Mutating a minibinder against a Rieske domain

The target is a Rieske 2Fe-2S domain-containing protein from Planctomycetota.

Target sequence: MPRSREPHPETRDMPQWTDAGPADDLPEGQRRCTQLAGKPVILFRQDGELRAIQNICPHAGLPLEDGELRGRVLTCPFHGYSYDIATGRNVDFPHEEPPVRTYPVRVEGERIKVNLQPDQAEP

Starting binder: NYEDIYDPQYSEEENKVLYIIYLYMVRLLKKKKGLKKPTRRQERRVRRQARRNIRRYVRWLRRQ

All structures and outcomes here are computational predictions of the binding interface, not measurements.

Round 1. In the binder's first helix, Tyr24 rests against target His59, His79 and Tyr81, and Met25 against His79. What verdict would you give Y24D with M25L?

Result: Favourable; predicted binding goes up, and this becomes the running best. Asp24 hydrogen-bonds to target His59 and Tyr81, while Leu25 only grazes His79 and Gly80. A small hydrogen-bond acceptor plausibly suits these polar rings, though neither mutation can be credited alone.

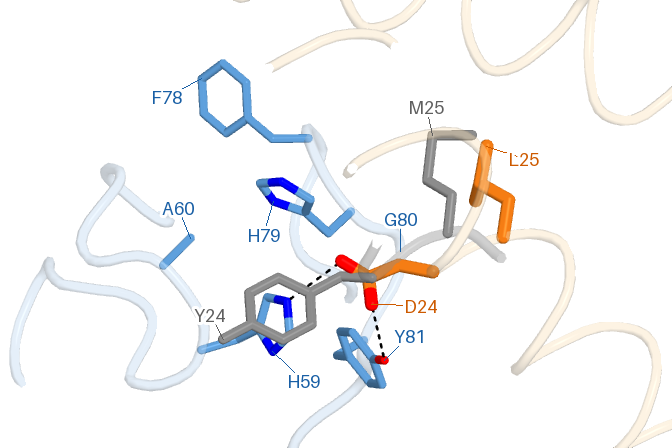
Y24D and M25L near target His59, His79 and Tyr81, with old side chains gray, new ones orange and target residues blue. The close-ups each come from a single predicted structure, whose polar contacts are dashed; some don't hold up in repeat predictions, and the text doesn't count them.

Round 2. Binder Ile21 lies against target Phe78 and His79, and Leu25 skims His79 and Gly80. Is complex formation favoured or disfavoured by I21E with L25N?

Result: Strongly disfavoured in the prediction, so both are dropped. No reliable complex emerges. Polar groups may be costly to bury here, but either mutation could be responsible.

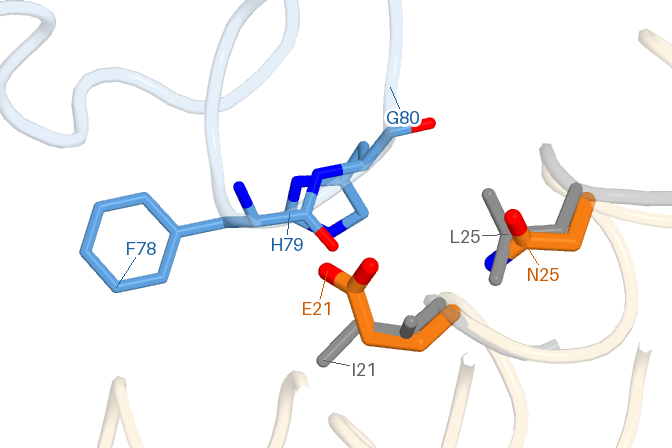
I21E and L25N, overlaid on the earlier pose, near target Phe78, His79 and Gly80.

Round 3. Arg27, in the binder's first helix, hydrogen-bonds to target Tyr81, touches Phe93 and forms a salt bridge with Glu97. Does binding get worse or better with R27F?

Result: Much worse, by prediction, and Arg27 stays. The binder cannot be placed with confidence. A rigid ring may fit poorly where the flexible arginine lay, and it offers no polar bonds in return.

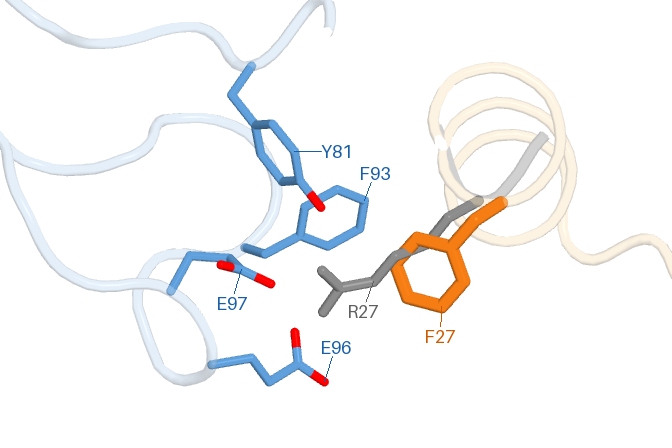
R27F beside target Tyr81, Phe93 and Glu97.

Round 4. Arg56, in the binder's second helix, forms a salt bridge with target Asp66 and leans on Pro77 and Phe78. Would you say R56F favours or disfavours binding?

Result: It favours predicted binding and joins the running best. Phe56 touches the same residues without the salt bridge, and binder Lys32 gains contact with target Asp92. Covering the nonpolar proline and phenylalanine probably outweighs the lost charge pair.

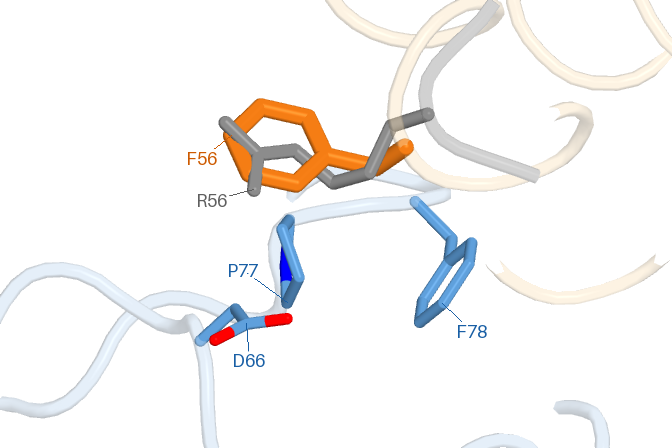
R56F beside target Asp66, Pro77 and Phe78.

Round 5. Asn53, in the binder's second helix, touches target Pro77 and Phe78 and hydrogen-bonds to the latter's backbone. Does N53P strengthen binding?

Result: No, predicted binding gets much weaker, and Asn53 stays. Pro53 keeps only a contact with Phe78, and binder Lys32 loses its salt bridge to target Asp92. Proline cannot donate a hydrogen bond and probably distorts the helix too.

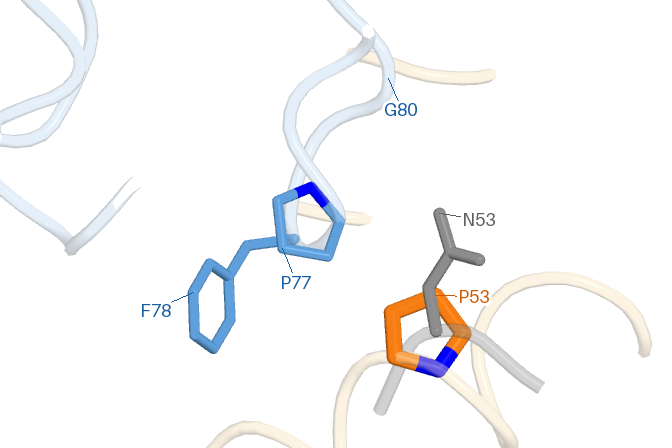
N53P beside target Pro77, Phe78 and Gly80.

Round 6. Binder Ile21 sits against target Phe78 and His79. What is your verdict on I21L?

Result: Very unfavourable; predicted binding falls sharply, and the mutation is discarded. Leu21 reaches Phe78 but not His79. Since leucine is similarly hydrophobic, isoleucine's branching near the backbone seems to matter.

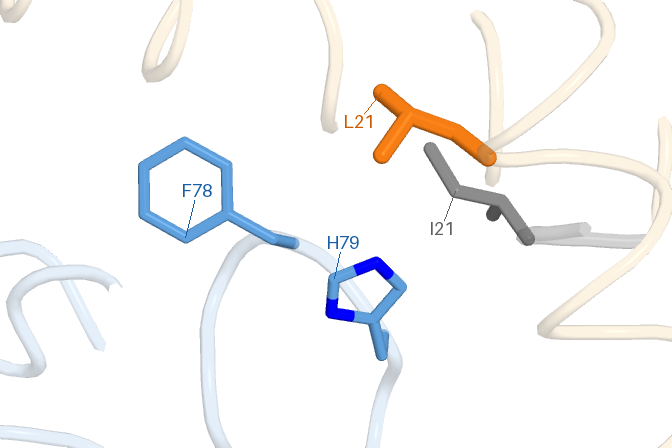
I21L beside target Phe78 and His79.

Round 7. Ile20, in the binder's first helix, just brushes target His79. Is complex formation favoured or disfavoured by I20V?

Result: Neither; predicted formation is about the same, and Ile20 is retained. Val20 makes the same glancing contact, so the missing carbon apparently contributes little.

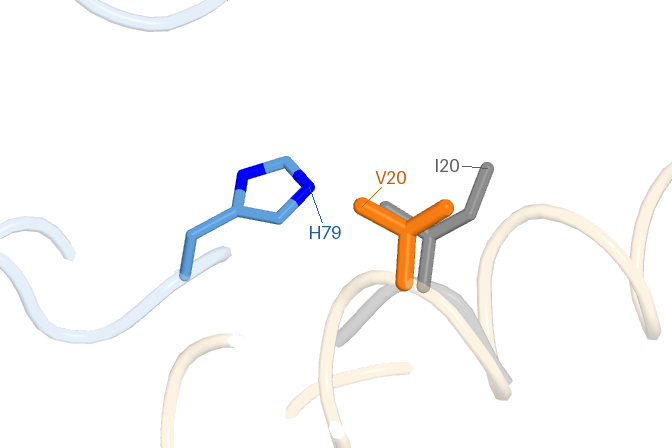
I20V beside target His79.

Round 8. Binder Arg27 engages target Tyr81, Phe93 and Glu97, while its neighbour Leu28 nestles against Gly80, Tyr81, Asp92 and Phe93. Does binding get worse or better with R27L and L28M together?

Result: Far worse, most likely, and neither is kept. The prediction finds no dependable binding arrangement. The pair removes arginine's polar bonds and reshapes a closely fitted side chain, and these effects cannot be separated.

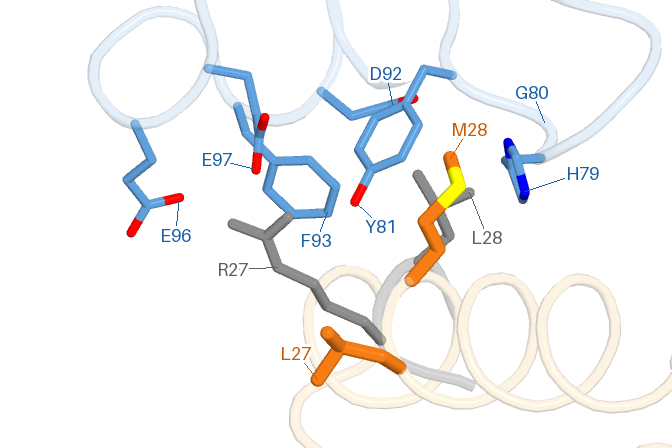
R27L and L28M near target Gly80, Tyr81, Asp92, Phe93 and Glu97.

Round 9. Binder Ile21 contacts the target's Phe78 and His79. Does I21Q favour or disfavour binding?

Result: It strongly disfavours predicted binding, so Ile21 stays. Gln21 keeps both contacts and even hydrogen-bonds to the Phe78 backbone, while binder Lys32 loses a contact with target Asp92. As with leucine, the likely problem is giving up isoleucine's compact nonpolar shape.

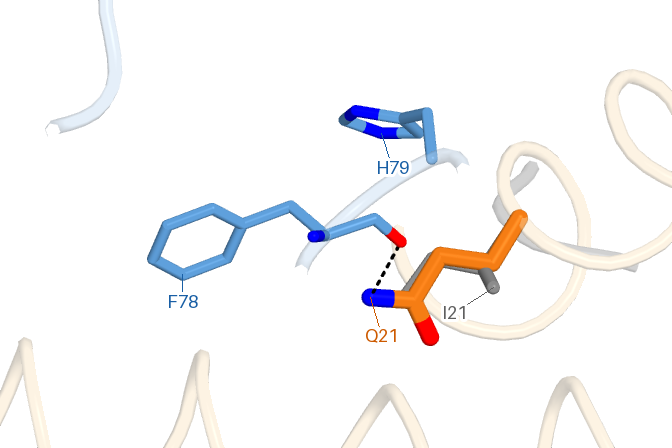
I21Q beside target Phe78 and His79.

Round 10. Lys32, in the binder's first helix, forms a salt bridge with target Asp92. Does K32R strengthen binding?

Result: Yes, it strengthens predicted binding and enters the running best. Arg32 makes the same kinds of contact, so these alone do not explain the gain. Its broad guanidinium group may pair better with the carboxylate.

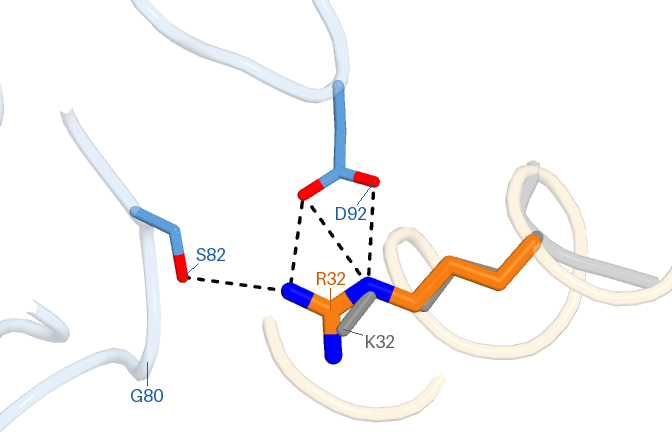
K32R near target Gly80, Ser82 and Asp92.

Round 11. Binder Leu28 fits against target Gly80, Tyr81, Asp92 and Phe93. What verdict would you give L28F?

Result: Very unfavourable; predicted binding drops steeply, and Leu28 stays. No trustworthy pose is found. A phenyl ring is probably too bulky this close to the target's strand at Gly80 and Tyr81.

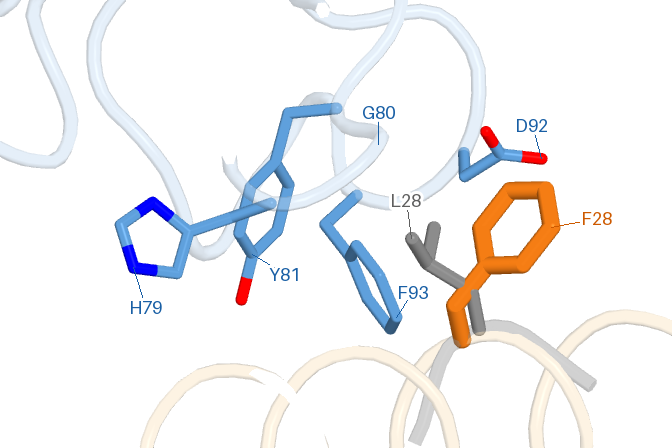
L28F near target Gly80, Tyr81, Asp92 and Phe93.

Round 12. Binder Arg32 pairs its charge with target Asp92. Is complex formation favoured or disfavoured by R32Y?

Result: Heavily disfavoured in the model, so Arg32 remains. Tyr32 hydrogen-bonds to Asp92, and salt bridges appear from binder Arg27 to target Glu96 and binder Arg63 to target Glu65. These do not compensate, suggesting that Asp92 prefers a positive partner.

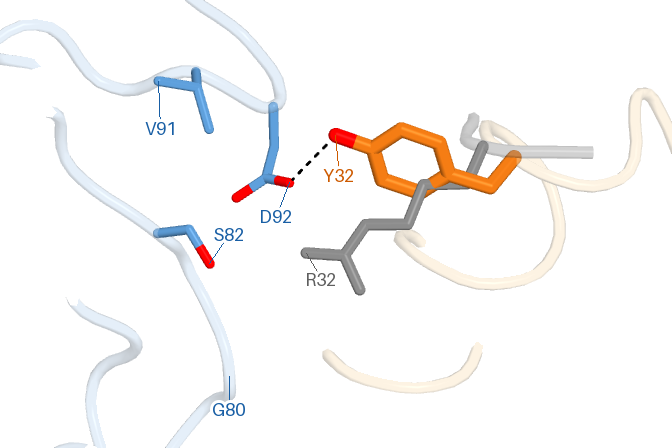
R32Y near target Ser82, Val91 and Asp92.

Round 13. Lys31, in the binder's first helix, lies along target Asp92 and Phe93. Does binding get worse or better with K31H?

Result: Most likely neither; predicted binding is similar, and Lys31 is kept. His31 preserves both contacts and adds a hydrogen bond to the Asp92 backbone. That bond may merely repay the cost of displacing water.

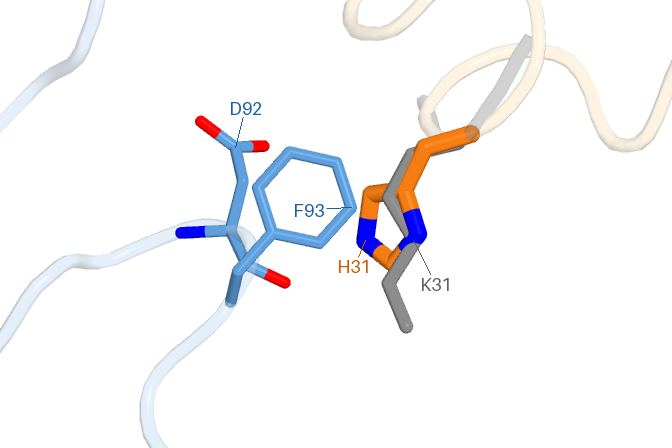
K31H beside target Asp92 and Phe93.

Round 14. Binder Asp24 hydrogen-bonds to target His59 and Tyr81, and Tyr57, in the second helix, touches target Phe78. Would D24W with Y57H favour or disfavour binding?

Result: The pair greatly disfavours predicted binding and is set aside. The complex cannot be modelled reliably. Tryptophan may crowd the site and forfeit aspartate's hydrogen bonds, but Y57H could share the blame.

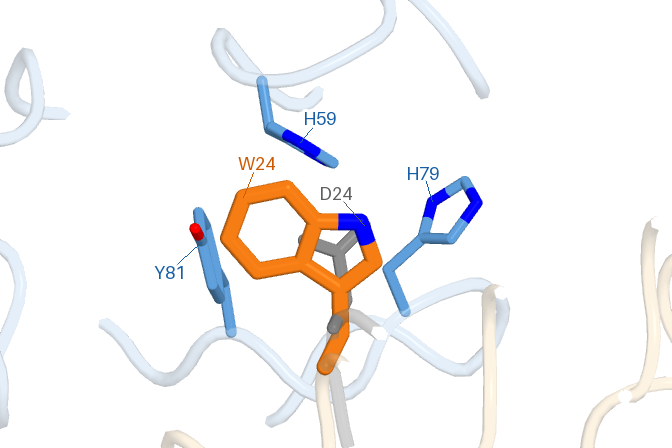
D24W near target His59, His79 and Tyr81.

Round 15. Binder Arg27 reaches target Tyr81, Phe93 and Glu97, and Leu28 meets Gly80, Tyr81, Asp92 and Phe93. Does R27V with L28I strengthen binding?

Result: No, predicted binding stays about the same, and the running best is unchanged. Val27 touches only Phe93, Ile28 keeps Gly80 and Tyr81, and binder Asn53 gains contact with target Pro77 and Phe78. The Glu97 salt bridge thus appears dispensable in this pairing, perhaps because compact side chains let the binder settle differently.

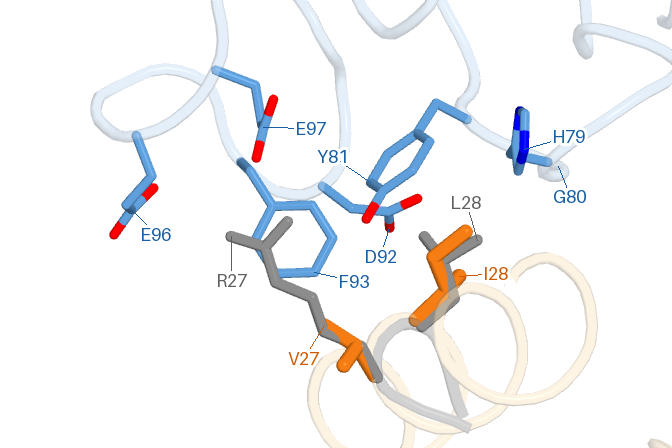
R27V and L28I near target Gly80, Tyr81, Asp92, Phe93 and Glu97.

Round 16. Binder Ile20 has only marginal contact with target His79. What verdict would you give I20E?

Result: Very unfavourable; predicted binding goes far down, and Ile20 stays. No convincing complex forms. So light a contact does not explain the loss, though a negative charge here might repel binder Asp24 or disturb the binder's fold.

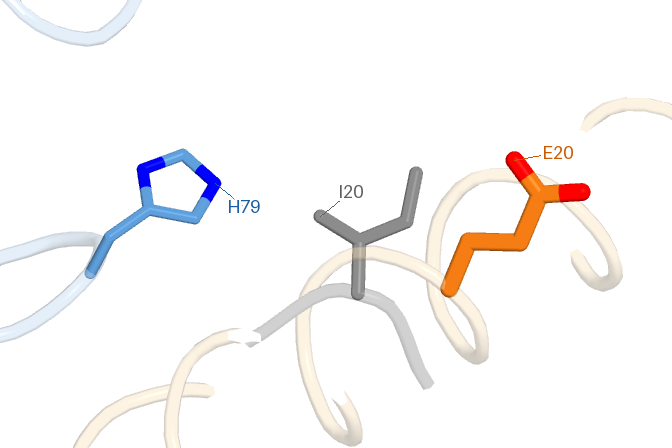
I20E, overlaid on the earlier pose, beside target His79.

Round 17. Binder Arg27 bonds to target Tyr81 and Glu97 and rests on Phe93. Is complex formation favoured or disfavoured by R27W?

Result: Strongly disfavoured by prediction, so the mutation is dropped. Trp27 lies against Tyr81 and Phe93 without arginine's polar bonds, and binder Asp24 loses its hydrogen bonds to target His59 and Tyr81. Since phenylalanine also fares badly while valine, alongside L28I, is tolerated, aromatic bulk is the likely trouble.

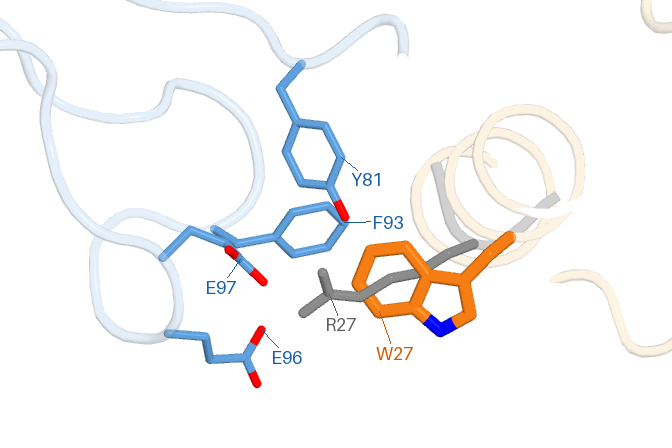
R27W beside target Tyr81, Phe93 and Glu97.

Round 18. Binder Tyr57 rests against target Phe78. Does binding get worse or better with Y57I?

Result: Worse in the prediction, though not drastically, and Tyr57 stays. Ile57 touches Phe78 and also target Leu62, so lost contacts are not the explanation. Tyrosine's ring may suit Phe78 better, or support the helix better.

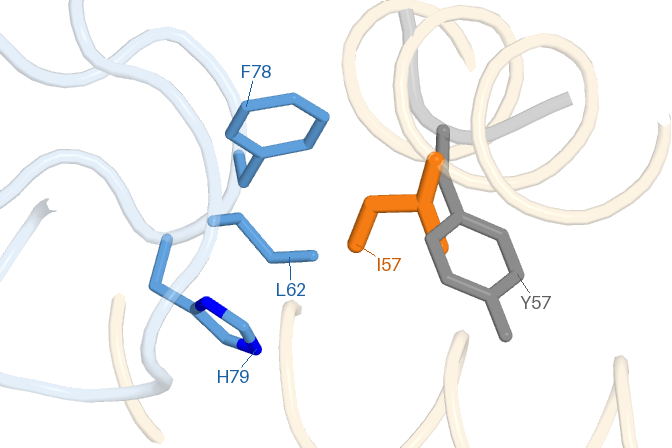
Y57I near target Leu62, Phe78 and His79.

The best design overall carries Y24D, M25L, K32R and R56F. It has a confidently modelled interface and is predicted to bind far better than the starting binder.

Final binder: NYEDIYDPQYSEEENKVLYIIYLDLVRLLKKRKGLKKPTRRQERRVRRQARRNIRFYVRWLRRQ

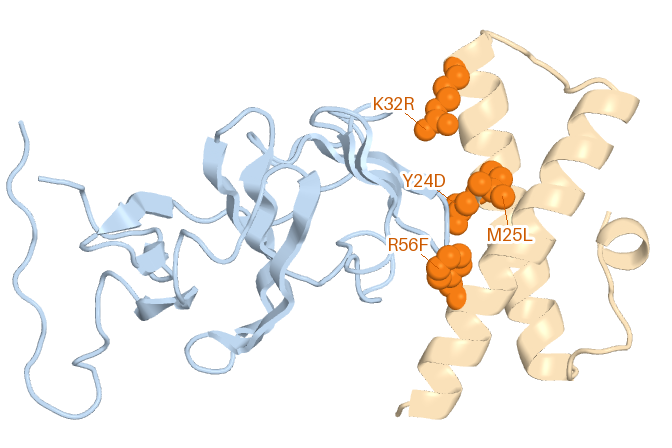
The whole final complex, with the target pale blue, the binder pale orange and side chains that differ from the start as orange spheres.

On the binder's first helix, the predictions favour isoleucine at 21 beside target Phe78 and His79, and a compact aliphatic residue at 28 against target Gly80 and Tyr81. They favour aspartate at 24, introduced together with Leu25, to hydrogen-bond with target His59 and Tyr81, and arginine at 32 to pair with target Asp92. Arginine also suits 27, facing target Tyr81 and Glu97, although Val27 with Ile28 does about as well. Binder position 20 tolerates valine, and 31 tolerates histidine.

On the second helix, they favour Asn53 for hydrogen bonding to the target's backbone at Pro77 and Phe78, with aromatic Phe56 and Tyr57 gathered around Phe78. Binder Trp60, never varied, also covers this patch and target Leu62 and Pro63.

The predictions argue against aromatic rings at binder positions 27, 28 and 32, glutamate at 20, proline at 53, and even a conservative replacement of Ile21. Shape and charge appear to matter more to this target than simply adding contacts.